Substitutions in an antibody Fv directed at a bacterial DUF5615 domain-containing protein

The binder, an antibody Fv, covered a surface of a bacterial DUF5615 domain-containing protein formed mainly by an arginine-rich loop, the start of the helix after it, and the C-terminal strand and tail. All structures and binding effects described here came from computation rather than experiment.

Target sequence: MKILADENVFEPIIEYLRSKGYEVISVRSPELSGASDDEIYQKAVRGKLTIVTMDKDFLRIRRFPPDACGGIILIKIYRRRVDETTEIFRSRFEQLNEQKIQGKLVIITSEGIRIRSSVG

Starting design: VH: QVQLVQSGAEVKKPGASVKVSCKASGYTLRDYYIHWVRQAPGQGLEWMGRIVIGIDYTKYAPRLQDRVTMTRDTSTSTVYMELSSLRSEDTAVYYCARINDMGDGMDYWGQGTTVTVSS VL: DVVMTQSPLSLPVTLGQPASISCKSSQSLGLDISSSGLNWFQQRPGQSPRRLIYEASNRDSGVPDRFSGSGSGTDFTLKISRVEAEDVGVYYCMQSYEFPITFGQGTRLEIK

Computed backbone of the complex, before any changes:
């Protein structure tokens, strides 16, 4: 699984994902800095990348179908410290695998995980 | 108010193709998915595929993917489903549907189009 | 493909009595208490289908409160607390968690 992390994903989360063996491409890179959500999505479609994001606009599955790319992981955890957010993410992500993520919208909150497919 | 109006009944011979239209009114064709579901006489529902209107992206049932094509014409607010190499087991009522799994709306179904495949 | 198995396939019910329909999936349809991707549809005689329940337990707009859905993982249930004459028809569960989207075989509800 190759991951495309948008600019709002905290560095400790990226480090965690890399420590699990995933290739993570960051939008903070010079080539992608300032990219719109549409540009990020199109890159993920072309490369079959899994998007990891904190941007709730990716809930718009009519604009960003998760099955056209590798899937979308939305970190829906706000108003918390970076270390708290990172630990919640780690705890929830350990319950997932590539099969559960592929082609789906995975929503990670402090309360749990929701997995959605594209009905519309 | 949203309505999906389908084209009329068709009678076809084996080996032919059929193209069913589904016209949306009441706005927002580009803002939703359209599913196609069929129902053989006395049988249950079978999902055929869907089209994401806004980006012209389709997903088909693997059993049908070699024979089905779904297209859109946003200028007429119409979606089409074409099924080729027809067989007698393709005799069914074909529905288009807007199904919303995000919780803020009703589903809407076309009236159905009867396609009969007979020699 | 995820196989959706409904029981019973035929459900004769006395008017005013409760009814219960089971739907089992061949694999888990989600992880959490908010199971997504499990839907219930009603098809009255001669009509197009109509959704009753989405995300296992949420009633769609305009659906009477006598209809309720429950379940998670692989086991789901649709209940009608008091069957009315207008409830005659075929009921389908549908999973949209995995492609292809699949329906159960249907349960024919009749008033006896």
């Amino acid at each position: 699984m190759k991951i495309l992390a948008d600019e709002n994903v905290f560095e400790p989360i990226i480090e965690y994902l890399r420590s699990k063996g995933y290739e993570v491409i960051s939008v903070r890179s010079p080539e992608l800095s300032g990219a719109s959500d549409d540009e990020i999505y199109q890159k993920a479609v072309r490369g079959k990348l899994t998007i990891v994001t904190m941007d709730k606009d990716f809930l718009r599955i009519r604009r960003f179908p998760p099955d056209a790319c590798g899937g979308i992981i939305l970190i829906k955890i706000y108003r918390r410290r970076v270390d708290e957010t990172t630990e919640i993410f780690r705890s929830r992500f350990e319950q997932l695998n590539e099969q559960k993520i592929q082609g789906k919208l995975v929503i990670i909150t402090s309360e749990g995980i929701r997995i959605r497919s594209s009905v519309g | 108010q949203v309505q999906l109006v389908q084209s009329g009944a068709e009678v076809k011979k084996p080996g032919a193709s059929v193209k069913v239209s589904c016209k949306a009114s009441g706005y927002t064709l580009r803002d939703y998915y359209i599913h196609w579901v069929r129902q053989a006489p006395g049988q249950g529902l079978e999902w055929m595929g869907r089209i994401v209107i806004g980006i012209d992206y389709t997903k088909y049932a693997p059993r049908l993917q070699d024979r089905v094509t779904m297209t859109r014409d946003t200028s007429t607010s119409t979606v089409y489903m074409e099924l080729s190499s027809l067989r007698s087991e393709d005799t069914a009522v074909y529905y288009c549907a807007r199904i919303n799994d995000m919780g803020d709306g009703m589903d809407y179904w076309g009236q159905g189009t009867t396609v009969t495949v007979s020699s | 493909d995820v196989v959706m198995t409904q029981s019973p396939l035929s459900l004769p019910v006395t008017l005013g009595q409760p009814a219960s329909i089971s739907c089992k999936s061949s694999q888990s349809l989600g992880l959490d208490i908010s199971s997504s991707g499990l839907n219930w549809f009603q098809q009255r005689p001669g009509q197009s289908p109509r959704r009753l329940i989405y995300e296992a337990s949420n009633r769609d707009s305009g659906v009477p409160d006598r209809f309720s859905g429950s379940g998670s993982g692989t086991d789901f249930t649709l209940k009608i607390s008091r069957v009315e004459a207008e409830d005659v028809g075929v009921y389908y569960c549908m999973q949209s968690y995995e492609f292809p989207i699949t329906f159960g075989q249907g349960t024919r509800l009749e008033i006896k």

Binder residues are marked HC (heavy chain) or LC (light chain), and unmarked residues belong to the target. Numbering is sequential along each chain and follows no antibody scheme. At the start, the HC loops lay over the stretch from Ile61 to Ala68, the LC loops met Lys104 and the strand from Ile113 to Ile115, and both chains surrounded Val119 in the tail. Each variant was made from, and compared with, the baseline, meaning the best design up to that point.

The first substitution was HC Gly54Glu, which raised predicted affinity relative to the starting design. The glycine, in CDR-H2, had made no lasting contact with the target, whereas the glutamate formed a salt bridge with Arg63. An acid beside this basic loop probably accounted for the gain, although a hydrogen bond from HC Asn100 to Arg62 was lost. The substitution was carried forward.

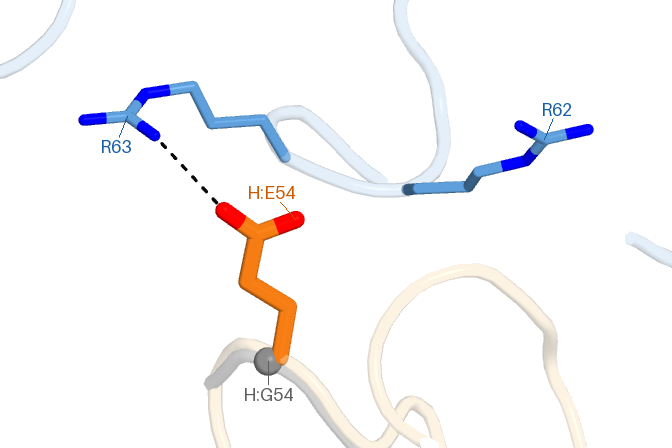
HC Gly54Glu beside Arg62 and Arg63, with the old side chain in gray, the new one in orange and target residues in blue. The close-ups each come from a single predicted structure, whose polar contacts are dashed; some don't hold up in repeat predictions, and the text doesn't count them.

For binding to the target, LC Gly37Ala in CDR-L1 was predicted to be detrimental. Neither residue made a steady contact with the target, so the contacts did not explain the result. Glycine was retained.

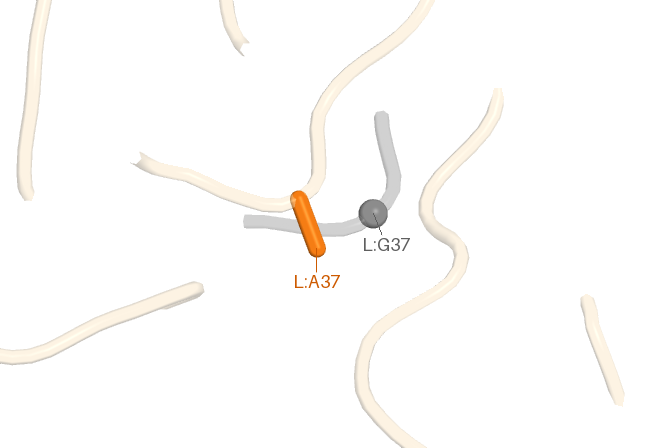
LC Gly37Ala, with no target residue close enough to be drawn.

Variant HC Arg50Asn had far lower predicted affinity than the baseline. This CDR-H2 arginine had formed a salt bridge with Asp67 and a hydrogen bond to the backbone of Ser118. Asparagine is shorter and uncharged and probably could not link those sites, but the variant could not be placed reliably on the target. It was discarded.

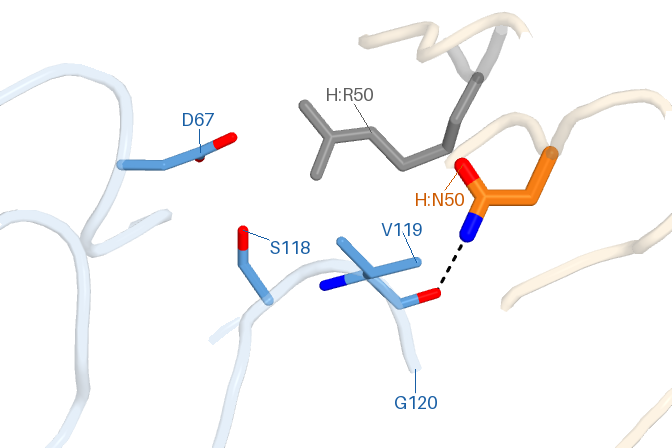
HC Arg50Asn with Asp67, Ser118, Val119 and Gly120.

HC Arg50His, at the same position, was expected to come out far behind the baseline if tested. Again no dependable binding arrangement emerged. Like asparagine, histidine lacks the reach of arginine, and it is mostly neutral, so both results suggested that Asp67 and Ser118 were best served by a long, positively charged side chain. Arginine stayed.

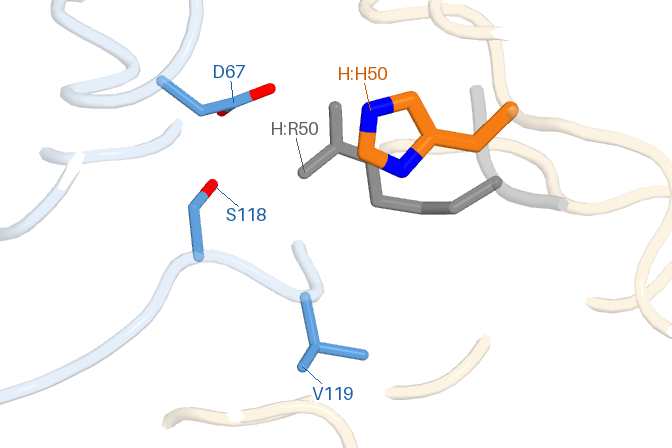
HC Arg50His with Asp67, Ser118 and Val119.

Next came HC Tyr57Pro in CDR-H2, which greatly lowered predicted affinity. The tyrosine had rested against Pro65, Asp67 and Ala68 and hydrogen-bonded to both the side chain and the backbone of Asp67. Proline offers neither an aromatic face nor a hydrogen-bond donor and may also have distorted the loop, though the modelled complex was too uncertain to tell. The baseline was unchanged.

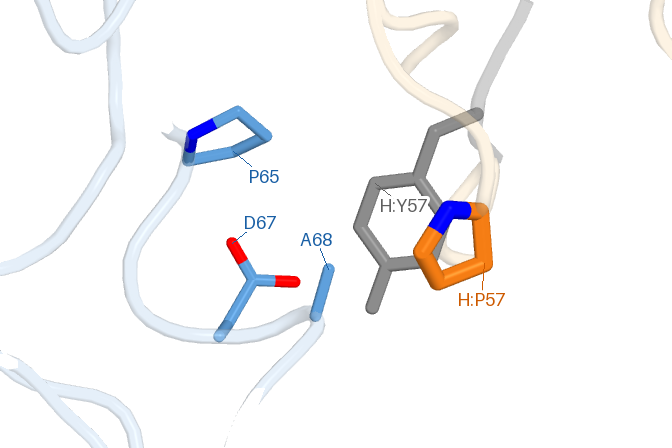
HC Tyr57Pro, laid onto the earlier design's pose, with Pro65, Asp67 and Ala68.

LC Phe99Leu in CDR-L3 was computed to be beneficial for binding. Both side chains lay against Asp67, so the contacts gave no clear reason for the gain. The smaller, more flexible leucine may simply have fitted the space more easily. This variant became the baseline.

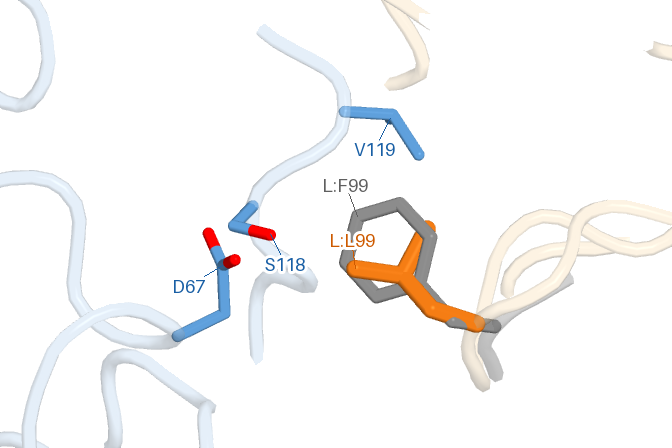
LC Phe99Leu with Asp67, Ser118 and Val119.

With HC His35Phe in CDR-H1, modelled affinity was far lower than that of the baseline. The histidine had touched Val119 and hydrogen-bonded to its backbone. Phenylalanine still met Val119 and also reached Gly120, but its ring could not form that bond. The added contact apparently did not compensate for depriving a backbone group of its polar partner, and histidine was kept.

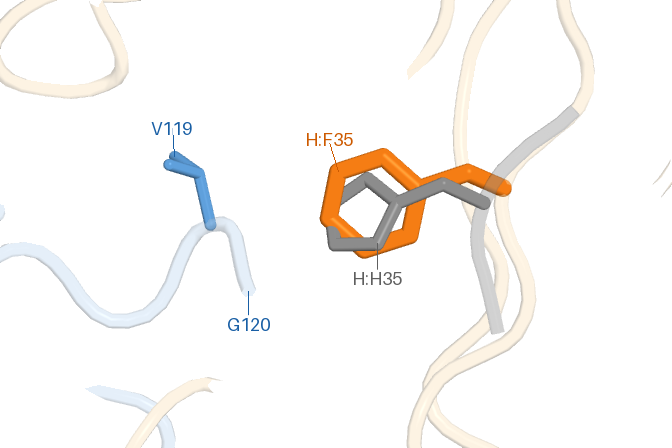
HC His35Phe with Val119 and Gly120.

If tested, LC Gly30Arg in CDR-L1 was expected to finish ahead of the baseline. The glycine had no persistent target contact and the arginine only grazed Ile115, but the contacts around it shifted. LC Leu31 left Lys100 and Ile113, settled against Arg114 and formed a main-chain hydrogen bond with the backbone of Ile115, while LC Ser35 lost its bond to that backbone. The benefit was therefore probably indirect, arising from how the loop lay along the target strand. The substitution was carried forward.

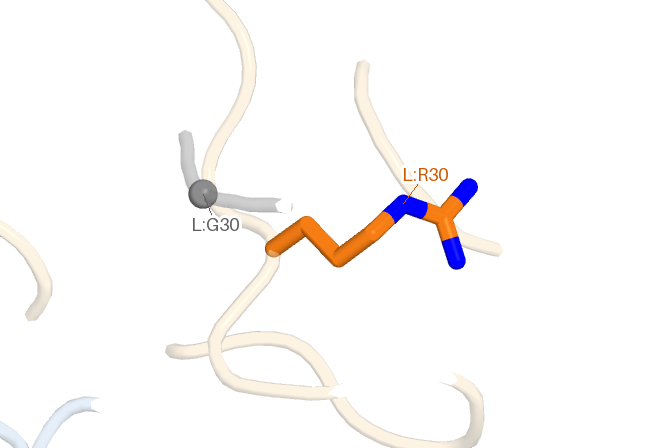
LC Gly30Arg, with no target residue near enough to be shown.

The next substitution, HC Ile55Trp in CDR-H2, lowered predicted affinity. Isoleucine had sat against Arg63 and Pro65. Tryptophan kept these contacts, extended to Asp38, Tyr41 and Gln42, and hydrogen-bonded to the backbone of Arg63. Nearby, HC Tyr32 and HC Tyr33 gained contact with Arg62, but HC Asp31 lost its salt bridge to that residue, HC Val52 no longer touched it, and HC Tyr33 lost its packing against Ile61. The bulky ring may have disturbed more than it added, and it was not adopted.

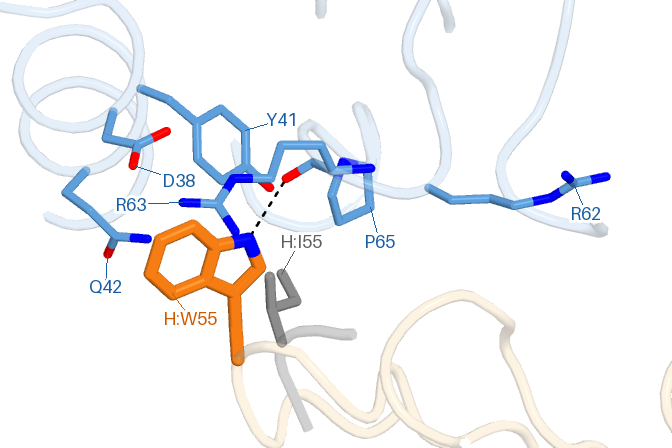
HC Ile55Trp with Asp38, Tyr41, Gln42, Arg62, Arg63 and Pro65.

For predicted binding, LC Leu31Trp in CDR-L1 was strongly detrimental. Leucine had lain along Arg114, Ile115 and Ser117, with its backbone bonded to that of Ile115. Tryptophan touched Lys104, Ile115 and Ser117 but lost the backbone bond and the Arg114 contact, and the adjacent LC Asp32 lost its salt bridge with Arg114. The larger side chain probably displaced the loop from its position along the strand. Leucine remained.

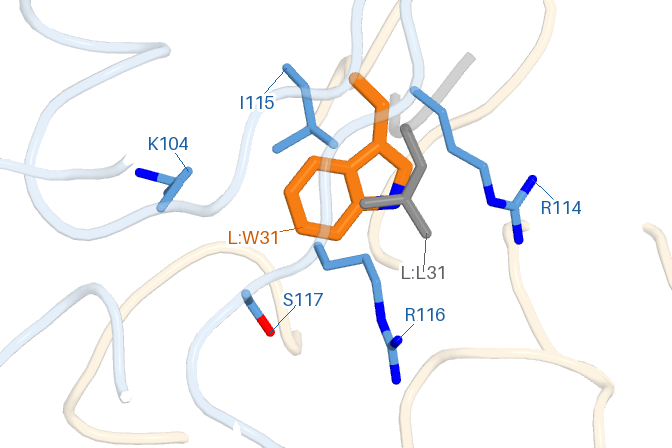
LC Leu31Trp with Lys104, Arg114, Ile115, Arg116 and Ser117.

Variant HC Asp31Tyr in CDR-H1 showed lower computed affinity than the baseline. The aspartate's salt bridge with Arg62 gave way to a hydrogen bond from the tyrosine's backbone, and HC Glu54 also lost its salt bridge with Arg62. This suggested that the arginine was better matched by negative charge than by a neutral ring. Aspartate was retained.

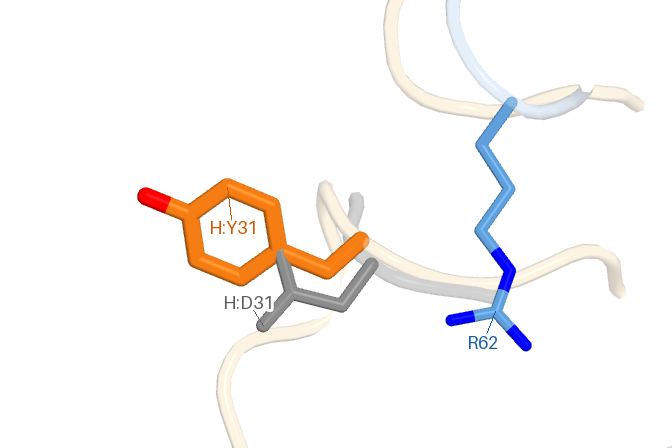
HC Asp31Tyr with Arg62.

HC Tyr57Lys was predicted to fall far behind the baseline in a test. The tyrosine had covered Pro65, Asp67 and Ala68 and hydrogen-bonded to Asp67, whereas the lysine variant gave no trustworthy bound structure. Lysine could in principle pair with Asp67, so this result and the one for proline pointed to a need for the flat ring and its hydroxyl that charge did not meet. The variant was set aside.

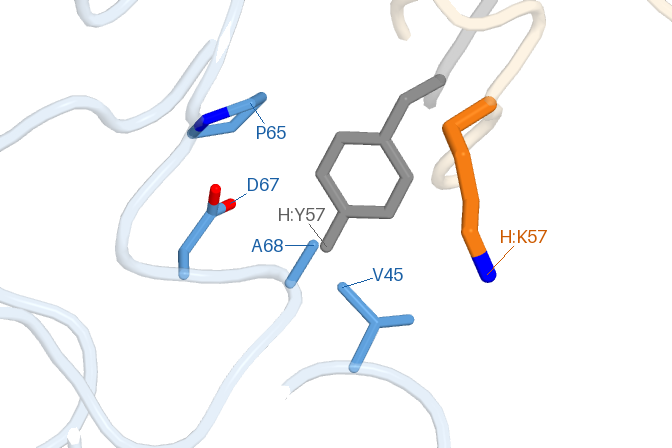
HC Tyr57Lys with Val45, Pro65, Asp67 and Ala68.

LC Tyr97Trp in CDR-L3 followed, and it sharply lowered modelled affinity. Tyrosine had contacted Lys104 and Ile115. Tryptophan stayed beside Lys104, bonding to it through the backbone, but exchanged Ile115 for Gln99. LC Leu31 and LC Asp32 also lost their packing against Arg114, and LC Glu98 its hydrogen bond to Gln99. Extra bulk again seemed to loosen the fit along the strand, and tyrosine was kept.

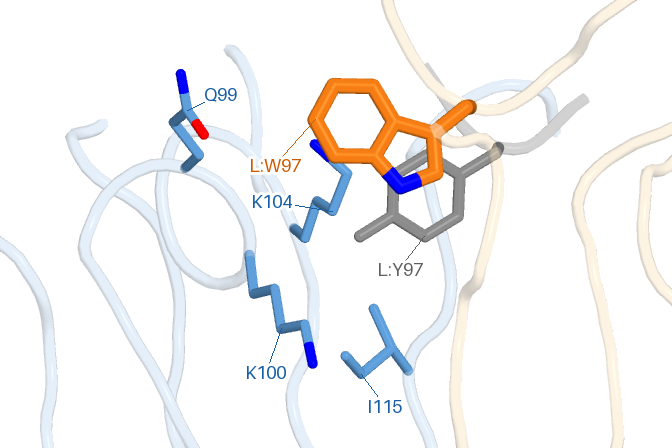
LC Tyr97Trp with Gln99, Lys100, Lys104 and Ile115.

For binding to the target, HC Asn100His in CDR-H3 was predicted to be roughly neutral. Asparagine had only brushed Val119 and Gly120, and histidine made similarly faint contact with Gly120. The position appeared to contribute little, and the accompanying loss of the hydrogen bond from LC Glu98 to Gln99 had no evident cost. The baseline stood.

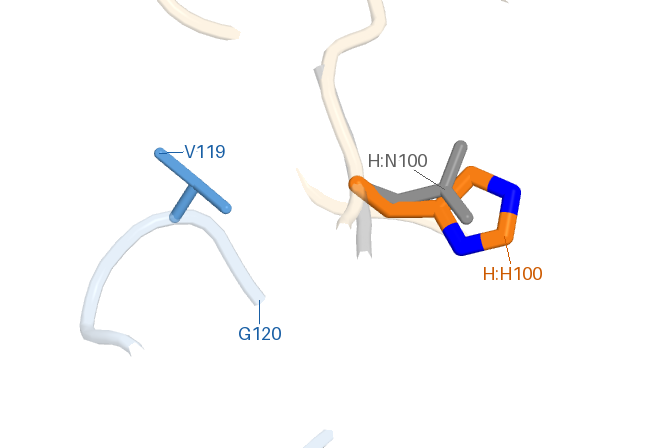
HC Asn100His with Val119 and Gly120.

Variant LC Ser96Thr in CDR-L3 had lower predicted affinity than the baseline. Both residues touched Val119, but the serine's main-chain hydrogen bond with the backbone of Ser118 was replaced by one to Ser117. Although HC Tyr33 and HC Arg50 gained contacts with Ser118, HC Ile99 lost touch with Val119, LC Leu31 with Ser117 and LC Tyr97 with Ile115. The added methyl group may have crowded the tail into a less favorable position. Serine was retained.

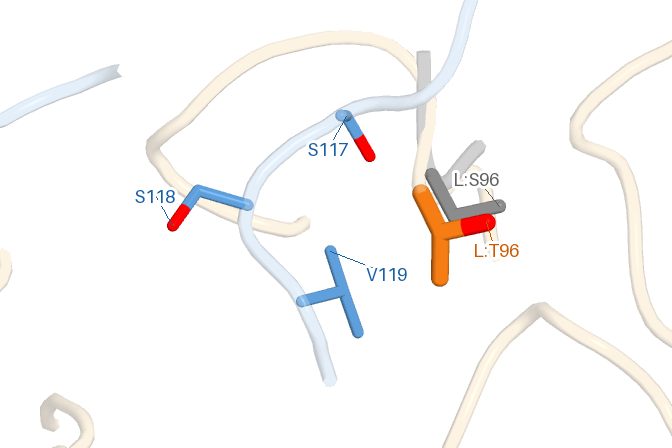
LC Ser96Thr with Ser117, Ser118 and Val119.

The best design overall combined HC Gly54Glu, LC Phe99Leu and LC Gly30Arg. It was predicted to bind far better than the starting design, and its interface was modelled with confidence.

Final design: VH: QVQLVQSGAEVKKPGASVKVSCKASGYTLRDYYIHWVRQAPGQGLEWMGRIVIEIDYTKYAPRLQDRVTMTRDTSTSTVYMELSSLRSEDTAVYYCARINDMGDGMDYWGQGTTVTVSS VL: DVVMTQSPLSLPVTLGQPASISCKSSQSLRLDISSSGLNWFQQRPGQSPRRLIYEASNRDSGVPDRFSGSGSGTDFTLKISRVEAEDVGVYYCMQSYELPITFGQGTRLEIK

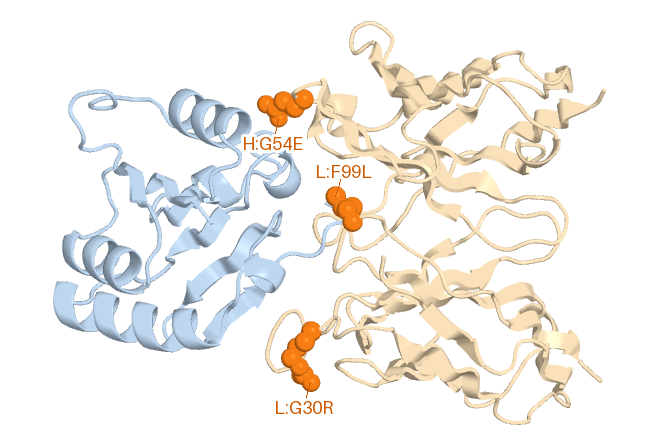
The whole final complex, with the target in pale blue, the binder in pale orange and the side chains that differ from the start as orange spheres.

Taken together, the predictions favored a binder that matched the target's charges locally, with acids at HC 31 and HC 54 facing Arg62 and Arg63, and arginine at HC 50 facing Asp67. Acids at LC 32 and LC 55 also paired with Arg114, and one at LC 98 with Lys104, although these were never varied. The patch from Pro65 to Ala68 favored tyrosine at HC 57, with moderately sized aliphatic side chains at HC 55 and LC 99. The tail around Val119 favored a hydrogen-bonding histidine at HC 35 and a small serine at LC 96, while the strand favored leucine at LC 31, tyrosine at LC 97 and, probably indirectly, arginine over glycine at LC 30. The predictions disfavored removing the charged partners of Arg62 and Asp67, giving up the hydrogen bond to the Val119 backbone, or replacing LC Gly37 with alanine. They also disfavored tryptophan at HC 55, LC 31 and LC 97, even where it reached more of the target.